# Shaping a nanobody against the toxin RelE

The target is the addiction module toxin RelE from Planococcaceae.

Target sequence: MEPLKDLFSNLEFYDEAVDEWQSLDGHQKKFVSKALEKIEALGNEIGEPLGNKRDVNLTGYRKVKLKQIGIRIVYRVVNEVIEITEIIAIGGRADEEVYQDAYDRIQKRITADTTNQ

Starting nanobody, numbered sequentially along the chain: QVQLVESGGGLVQPGGSLRLSCAASGFTFSFYRMNWYRQVPGQGLEWVTSIGIFGGTYYADSVKGRFTVSRDNPKSTVSLQMNSLKPEDTGVYYCMARSFFRRTDTHWGQGTQVTVSS

Co-folded model of the target and the binder:
């Protein structure tokens, strides 16, 4: 099948991010879904870039805060694909913990990808 | 077993209407973005319309204003109301489901023929 031209073909969730999305209530799910559609359309034009702080290197990743519902989305744009790394409540955990968790997920996926190849 | 089954195609005169339906089974329908594509004779697949998991709708310019896509999650169906049909709309219409979570998790129906002829 040829690559399809449509608006919604570019999301890839980490397994942990699927679980996080599924745990949201219906109102939060709607808000997050709409934000992800905006991220699909705008890519690197929105969101705040993350960087390398101490031993936690998130260069190339971005975040969006949905303050109305208290949710942070951590993601990366690779070509036309939007990788959804985390969907985490704001204020429940220290920022350092959230970013360490994102980093750990990324490292675990890199290891799994090389093992499956 | 995953299935997508299209129905409602047929022969109609220019200016007429048809309503296509796509019945889904074997997966969690509410987690999937739904799409309609068509295969026009002598051409590749053409995207027609999409509907998101919470009902946002999008249309190709060639059908905007004439076609309306909708979904019914409790019934696991997506529908395409086609009005003001033109000979150029003739083709095989395919329903396609793609996971909101994984772009490679994709399922296709077998298609339903729409023929617009005077």
């Amino acid at each position: 099948m040829e690559p399809l031209k449509d608006l919604f073909s570019n999301l890839e969730f980490y397994d942990e991010a699927v679980d996080e999305w599924q745990s949201l209530d219906g109102h939060q799910k709607k808000f997050v879904s709409k934000a992800l559609e905006k991220i699909e359309a705008l890519g690197n034009e929105i969101g705040e870039p993350l960087g390398n702080k101490r031993d936690v290197n998130l260069t190339g990743y971005r975040k969006v805060k949905l303050k109305q519902i208290g949710i942070r989305i951590v993601y990366r744009v690779v070509n036309e694909v939007i990788e959804i790394t985390e969907i985490i409540a704001i204020g429940g955990r220290a920022d350092e913990e959230v970013y360490q968790d994102a980093y750990d997920r990324i490292q675990k996926r890199i290891t799994a990808d090389t093992t499956n190849q | 077993q995953v299935q997508l089954v299209e129905s409602g195609g047929g022969l109609v005169q220019p200016g007429g209407s048809l309503r296509l339906s796509c019945a889904a089974s074997g997966f969690t329908f509410s987690f999937y973005r739904m799409n309609w594509y068509r295969q026009v004779p002598g051409q590749g697949l053409e995207w027609v319309t999409s509907i998101g998991i919470f009902g946002g709708t999008y249309y190709a310019d060639s059908v905007k204003g004439r076609f309306t896509v909708s979904r019914d999650n409790p019934k696991s169906t997506v529908s395409l109301q086609m009005n003001s049909l033109k000979p150029e709309d003739t083709g095989v219409y395919y329903c396609m489901a793609r996971s909101f979570f994984r772009r490679t998790d994709t399922h296709w129906g077998q298609g339903t023929q729409v023929t617009v002829s005077s």

Every structure and outcome here is a computed prediction, with no experimental confirmation.

## CDR2 and the middle of CDR3

The first design combines F54L in CDR2 with R102P in CDR3. The short version: predicted binding is far worse. In the starting binder, Phe54 rests against target Trp21, Lys29, Lys30 and Ser33, while Arg102 forms a salt bridge with target Asp15. The variant has no reliable placement on RelE. Leucine offers less surface, and proline removes a charge and constrains the backbone, so either could be responsible.

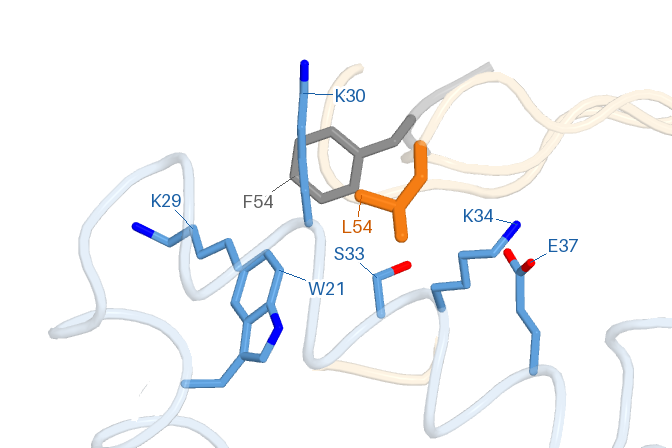
F54L overlaid on the earlier pose near target Trp21, Lys29, Lys30 and Ser33, with the old side chain gray, the new one orange and target residues blue. Here and below, any dashes link polar atoms that lie close in one sampled model; only those that persist from model to model count as bonds in the text.

With Y58R in CDR2, predicted binding weakens sharply. Binder Tyr58 lies against target Phe8, and the arginine variant cannot be placed with confidence. A flexible, charged side chain is probably a poor replacement for an aromatic ring beside phenylalanine.

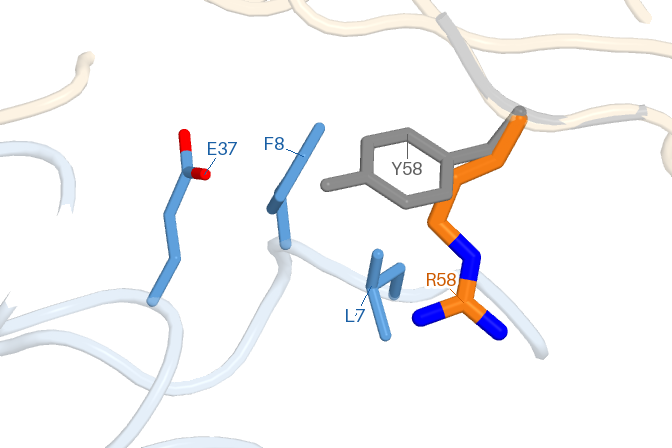
Y58R overlaid on the earlier pose, beside target Leu7, Phe8 and Glu37.

With the starting design still the running best, the CDR3 pair F101Y and T104V greatly lowers predicted affinity. Binder Phe101 sits among target Phe13, Val18 and Trp21, its backbone hydrogen bonded to that of Phe13, whereas binder Thr104 only grazes target Glu12. No dependable complex emerges for the variant. An added hydroxyl may be costly in that hydrophobic patch, although the pair does not isolate it.

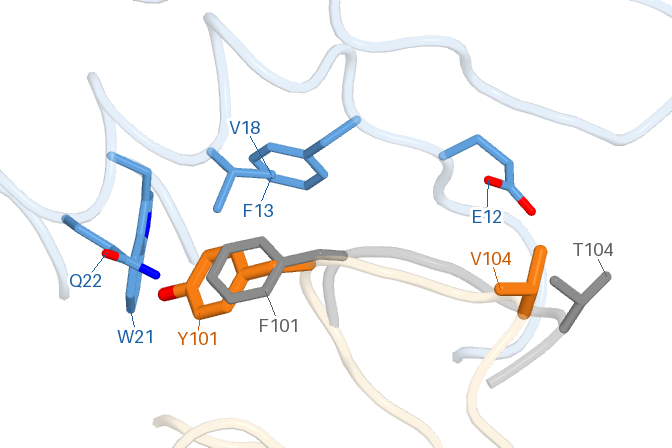
F101Y and T104V overlaid on the earlier pose, with target Glu12, Phe13, Val18 and Trp21.

## The rim and its polar contacts

The variant carrying F31Y in CDR1 and T106Y in CDR3 is predicted to bind better. Binder Tyr31 keeps the old ring's contact with target Trp21 and adds a hydrogen bond to target Gln22. Binder Tyr106 reaches target Pro3, where threonine had no lasting partner. Elsewhere, binder Tyr37 now meets target Asp6, and binder Trp108 touches target Pro3 and hydrogen bonds to the backbone of target Met1. Either substitution could supply the gain, and both enter the running best.

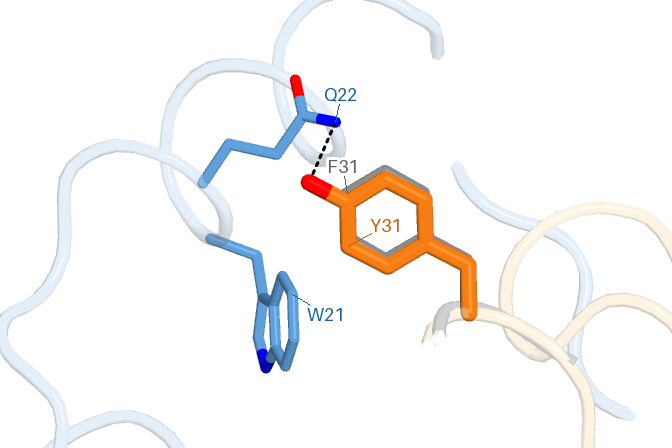
F31Y beside target Trp21 and Gln22.

The short version for R102W in CDR3: predicted binding is much worse. In the running best, Arg102 forms salt bridges with target Glu12 and Asp15 and a hydrogen bond to the backbone of target Phe13. Tryptophan keeps that hydrogen bond and leans on target Glu12 and Val18, but cannot pair charges. This acidic patch seems to need a positive charge more than extra packing.

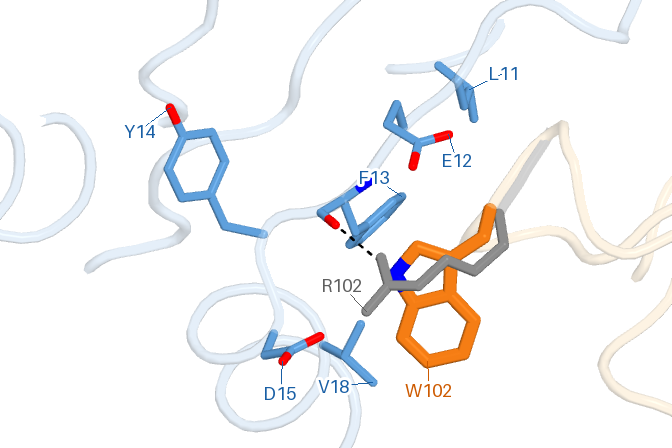
R102W among target Glu12, Phe13, Asp15 and Val18.

With G56S in CDR2, predicted binding improves. The binder's glycine has no persistent contact, while serine brings a small hydroxyl-bearing side chain and hydrogen bonds to target Glu37. That bond plausibly accounts for the gain, even though binder Tyr31 loses its packing against target Trp21. G56S joins F31Y and T106Y in the running best.

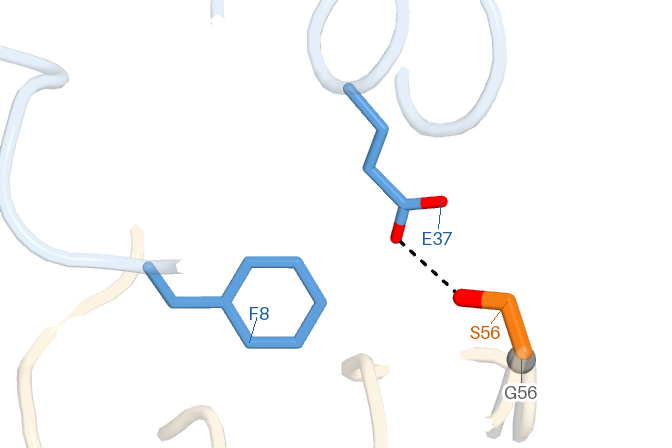
G56S beside target Phe8 and Glu37.

## Around the target's N-terminal loop

Against this running best, R98K in CDR3 lowers predicted affinity. Binder Arg98 makes a salt bridge with target Asp6, hydrogen bonds to the backbone of target Phe8 and touches target Ser9. Lysine engages only Ser9, by packing and a hydrogen bond. Binder Tyr37 also loses its packing on target Asp6, and binder Arg103 its bond to the target Ser9 backbone. The charge is unchanged, so arginine's reach and branched guanidinium group probably matter.

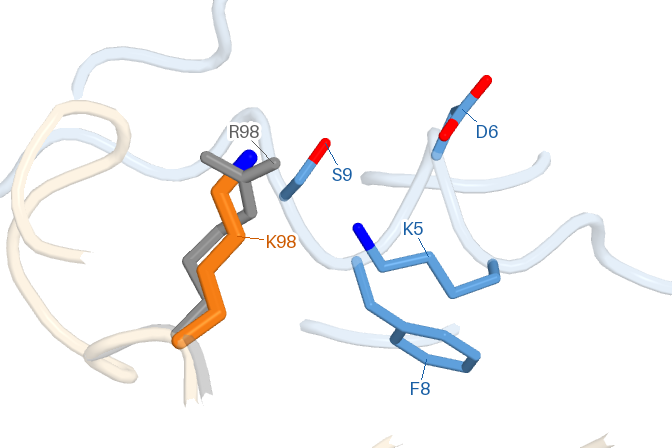
R98K near target Asp6, Phe8 and Ser9.

The Y58R variant, now built on the running best, is predicted to bind worse. Here binder Tyr58 lies against target Leu7, Phe8 and Glu37 and hydrogen bonds to Glu37. Arginine retains Leu7 and Phe8 but loses Glu37, despite their opposite charges. Among other shifts, binder Tyr31 regains target Trp21, while binder Arg98 loses its bond to the target Phe8 backbone. A nearby acid does not guarantee a salt bridge.

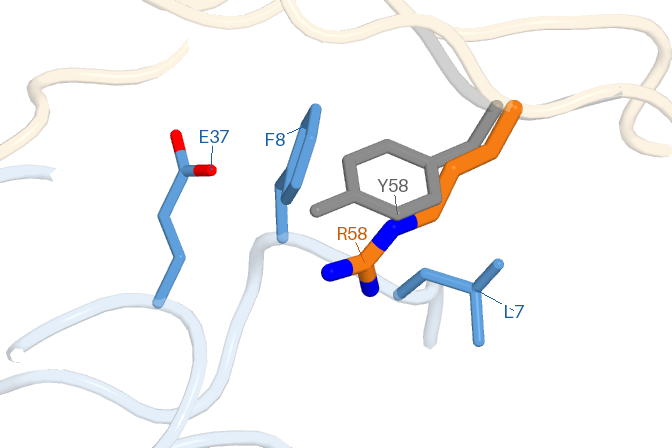
Y58R with target Leu7, Phe8 and Glu37.

The short version for Y58R and R98K together: expected binding is far worse. Binder Arg58 holds only target Phe8, giving up Leu7 and Glu37. Binder Lys98 touches target Ser9 and bonds to its backbone, without arginine's links to Asp6 and Phe8. Binder Arg33 also slips off target Phe8 and Leu11. New packing by binder Tyr31 and Tyr37 does not appear to compensate, and neither substitution rescues the other.

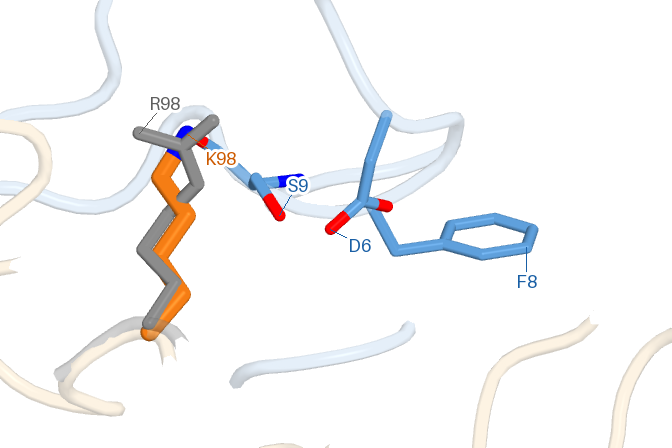
R98K in the paired design, near target Asp6, Phe8 and Ser9.

## The target's helices and the adjoining strand

With G52H in CDR2 and R102M in CDR3, modelled binding weakens greatly. Binder His52 settles against target Glu37, which glycine only brushed. Binder Met102 skims target Leu11 and Glu12, losing arginine's salt bridge to Asp15 and its bond to the Phe13 backbone. Binder Arg33, Tyr37 and Ser50 also lose contacts. The missing charge echoes R102W, but histidine's bulk may contribute too.

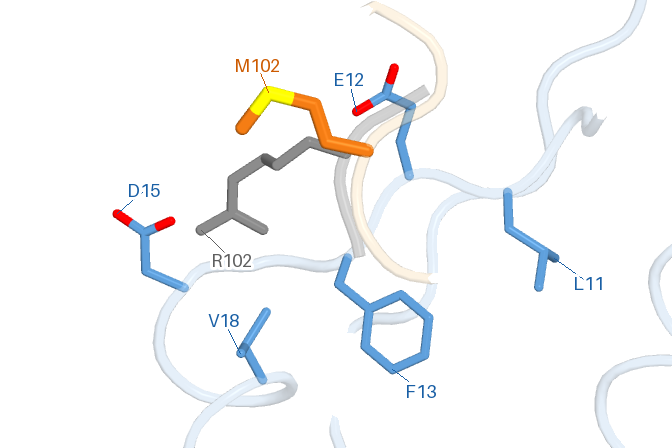
R102M near target Leu11, Glu12, Phe13 and Asp15.

Relative to the running best, F54Q in CDR2 with F101M in CDR3 sharply lowers expected affinity. Both binder phenylalanines contact target Trp21, with Phe54 also covering target Lys29, Lys30 and Ser33, and Phe101 target Phe13 and Val18. The variant yields no trustworthy pose. Losing flat aromatic surfaces around the tryptophan is a reasonable explanation, though their separate shares are unknown.

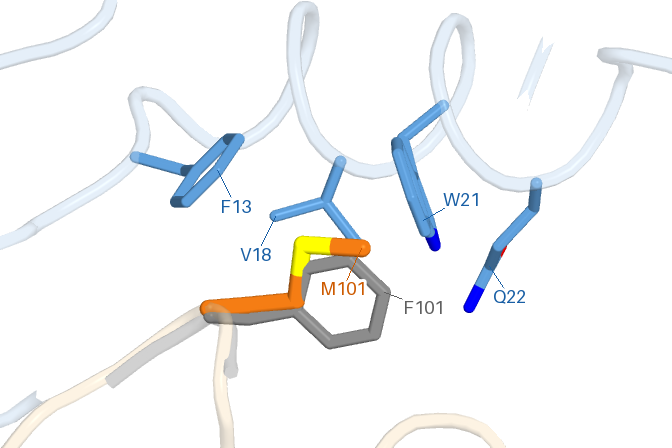
F101M with target Phe13, Val18, Trp21 and Gln22.

For the variant with Y58H in CDR2 and F100K in CDR3, the interface is predicted to be much weaker. Binder Phe100 nestles among target Leu11, Phe13, Trp21, Ser33 and Leu36, and binder Tyr58 spans target Leu7, Phe8 and Glu37. The new pose is too uncertain to read. Burying lysine's charge in a mostly hydrophobic pocket should be expensive, but the smaller ring at binder position 58 may also hurt.

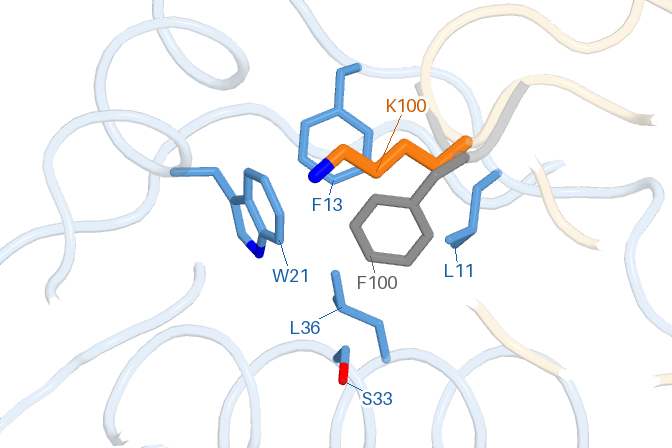
F100K overlaid on the earlier pose, among target Leu11, Phe13, Trp21, Ser33 and Leu36.

The short version for R103G in CDR3: predicted binding is much weaker. Binder Arg103 runs along a target strand, using its backbone to bond with target Leu11 and Glu12, while also bonding to the target Ser9 backbone and touching target Val81. Glycine keeps only the backbone pairing with Leu11, and binder Arg98 loses its bond to target Phe8. Beyond removing a side chain, glycine may make this stretch too flexible.

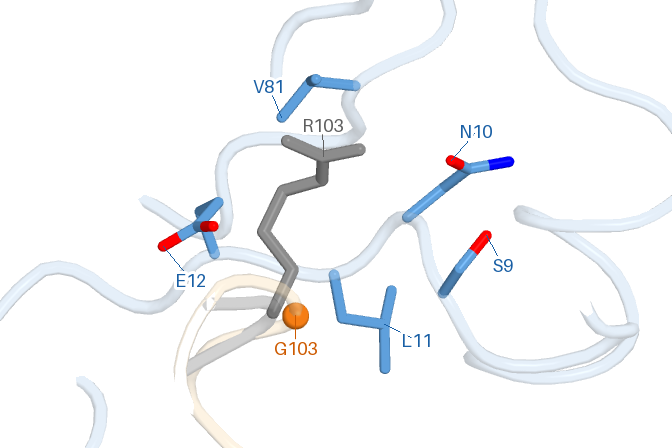
R103G alongside target Ser9, Leu11, Glu12 and Val81.

## CDR1 and its neighboring loops

With Y31R in CDR1 and S56N in CDR2, predicted binding falls steeply. In the running best, Tyr31 only brushes target Trp21 and Gln22, and arginine similarly grazes Gln22. Binder Asn56 preserves serine's hydrogen bond to target Glu37. Further away, binder Arg33 loses target Leu11, and binder Arg103 trades target Val81 for Ile84. These modest changes do not explain so large a drop.

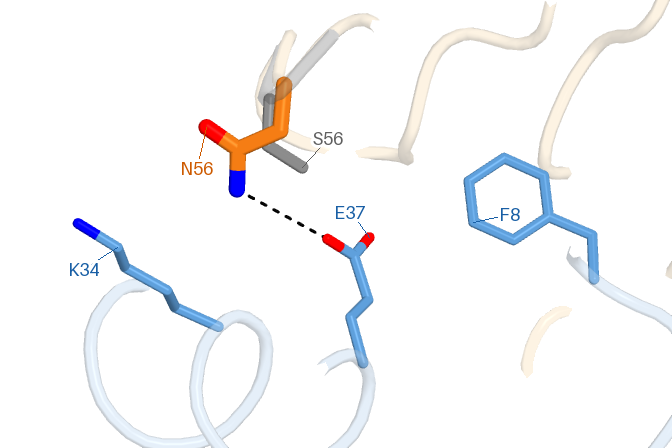
S56N near target Phe8, Lys34 and Glu37.

With the running best as the baseline, R33K in CDR1 greatly lowers computed affinity. Binder Arg33 lies across target Phe8 and Leu11 and forms a salt bridge with target Glu40. Lysine stays on Phe8 and bonds to its backbone, but loses Leu11 and Glu40, while binder Arg98 gives up its own bond to that backbone. The shorter side chain apparently cannot serve both the hydrophobic residues and the acid.

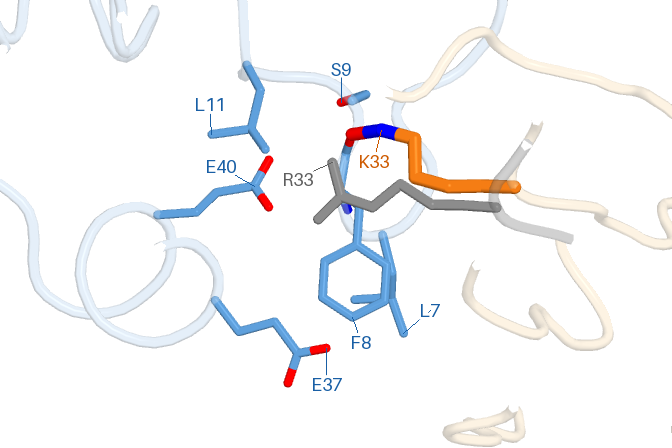
R33K with target Phe8, Leu11 and Glu40.

## Along CDR3

The variant combining F100L and R103Y is predicted to bind far worse. Binder Leu100 still touches target Phe13 and Trp21 but no longer reaches Leu11, Ser33 or Leu36, suggesting an underfilled pocket. Binder Tyr103 keeps the backbone pairing with target Leu11 and rests on target Asn10 and Val81, yet lacks the hydrogen bonds to Ser9 and Glu12. Binder Tyr37 also lets go of target Asp6. The cost cannot be assigned to either substitution alone.

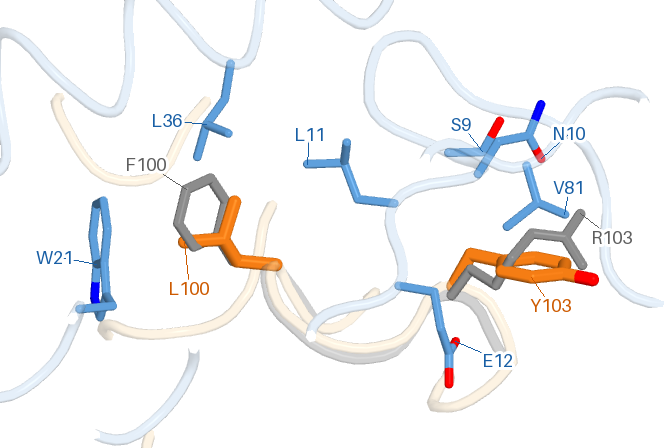
F100L and R103Y among target Asn10, Leu11, Trp21, Leu36 and Val81.

The short version for M96I with R102E: modelled binding is far poorer. Binder Met96 has only a glancing contact with target Asp6, whereas binder Arg102 engages target Asp15 and the Phe13 backbone. The variant finds no convincing position on RelE. Glutamate would probably be repelled by target Glu12 and Asp15, in keeping with the other designs that remove this arginine, though an effect of M96I cannot be excluded.

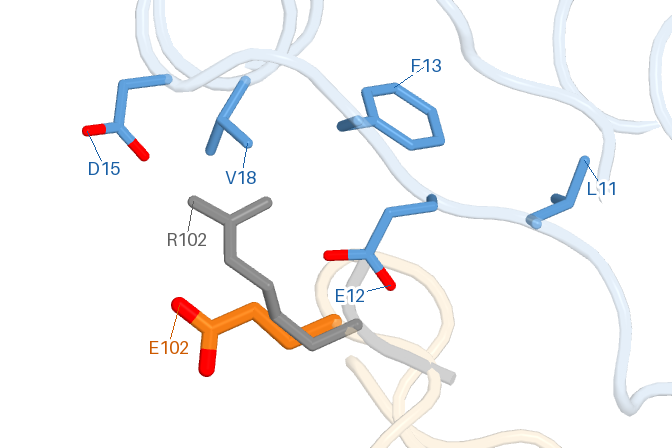
R102E overlaid on the earlier pose, near target Glu12, Phe13 and Asp15.

## The whole interface

The best design overall carries F31Y, G56S and T106Y. It is predicted to bind far better than the start, with a confidently modelled interface.

Final sequence: QVQLVESGGGLVQPGGSLRLSCAASGFTFSYYRMNWYRQVPGQGLEWVTSIGIFGSTYYADSVKGRFTVSRDNPKSTVSLQMNSLKPEDTGVYYCMARSFFRRTDYHWGQGTQVTVSS

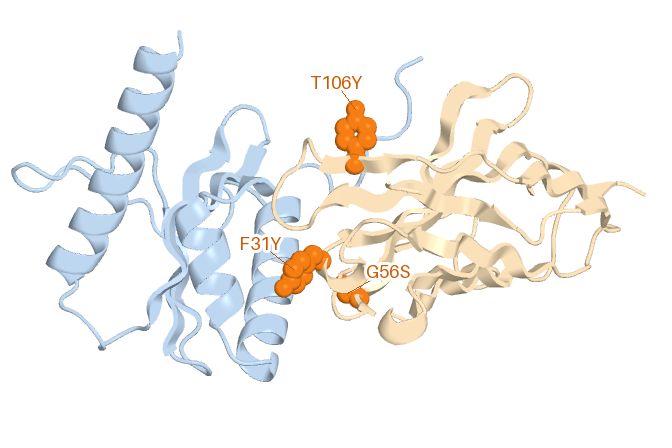
The final complex, with the target pale blue, the binder pale orange and the side chains from F31Y, G56S and T106Y as orange spheres.

The predictions favor a binder that covers the target's hydrophobic surface around Phe13 and Trp21 with Phe54, Phe100 and Phe101, supported by Ile53. These phenylalanines were changed only in paired designs, so the case for each rests partly on its contacts. Near target Leu7 and Phe8, binder position 58 favors tyrosine over arginine, with binder Trp47 and Ser50 packing on the same loop and Tyr37 holding target Asp6.

Around this core, the predictions favor arginine: binder Arg33 for target Glu40, Arg98 for target Asp6, Arg102 for target Asp15, and Arg103 along target Ser9 to Glu12. A single substitution at each weakens modelled binding, even when lysine preserves the charge at 33 or 98.

The predicted gains come from lightly engaged binder positions: a small hydrogen bond donor at 56 facing target Glu37, and the tyrosines introduced together at 31 and 106, although neither tyrosine is a firm contact in the final model. The changes to avoid are shrinking the core aromatics or making them polar, removing or reversing the charge at 102, and treating lysine as interchangeable with arginine.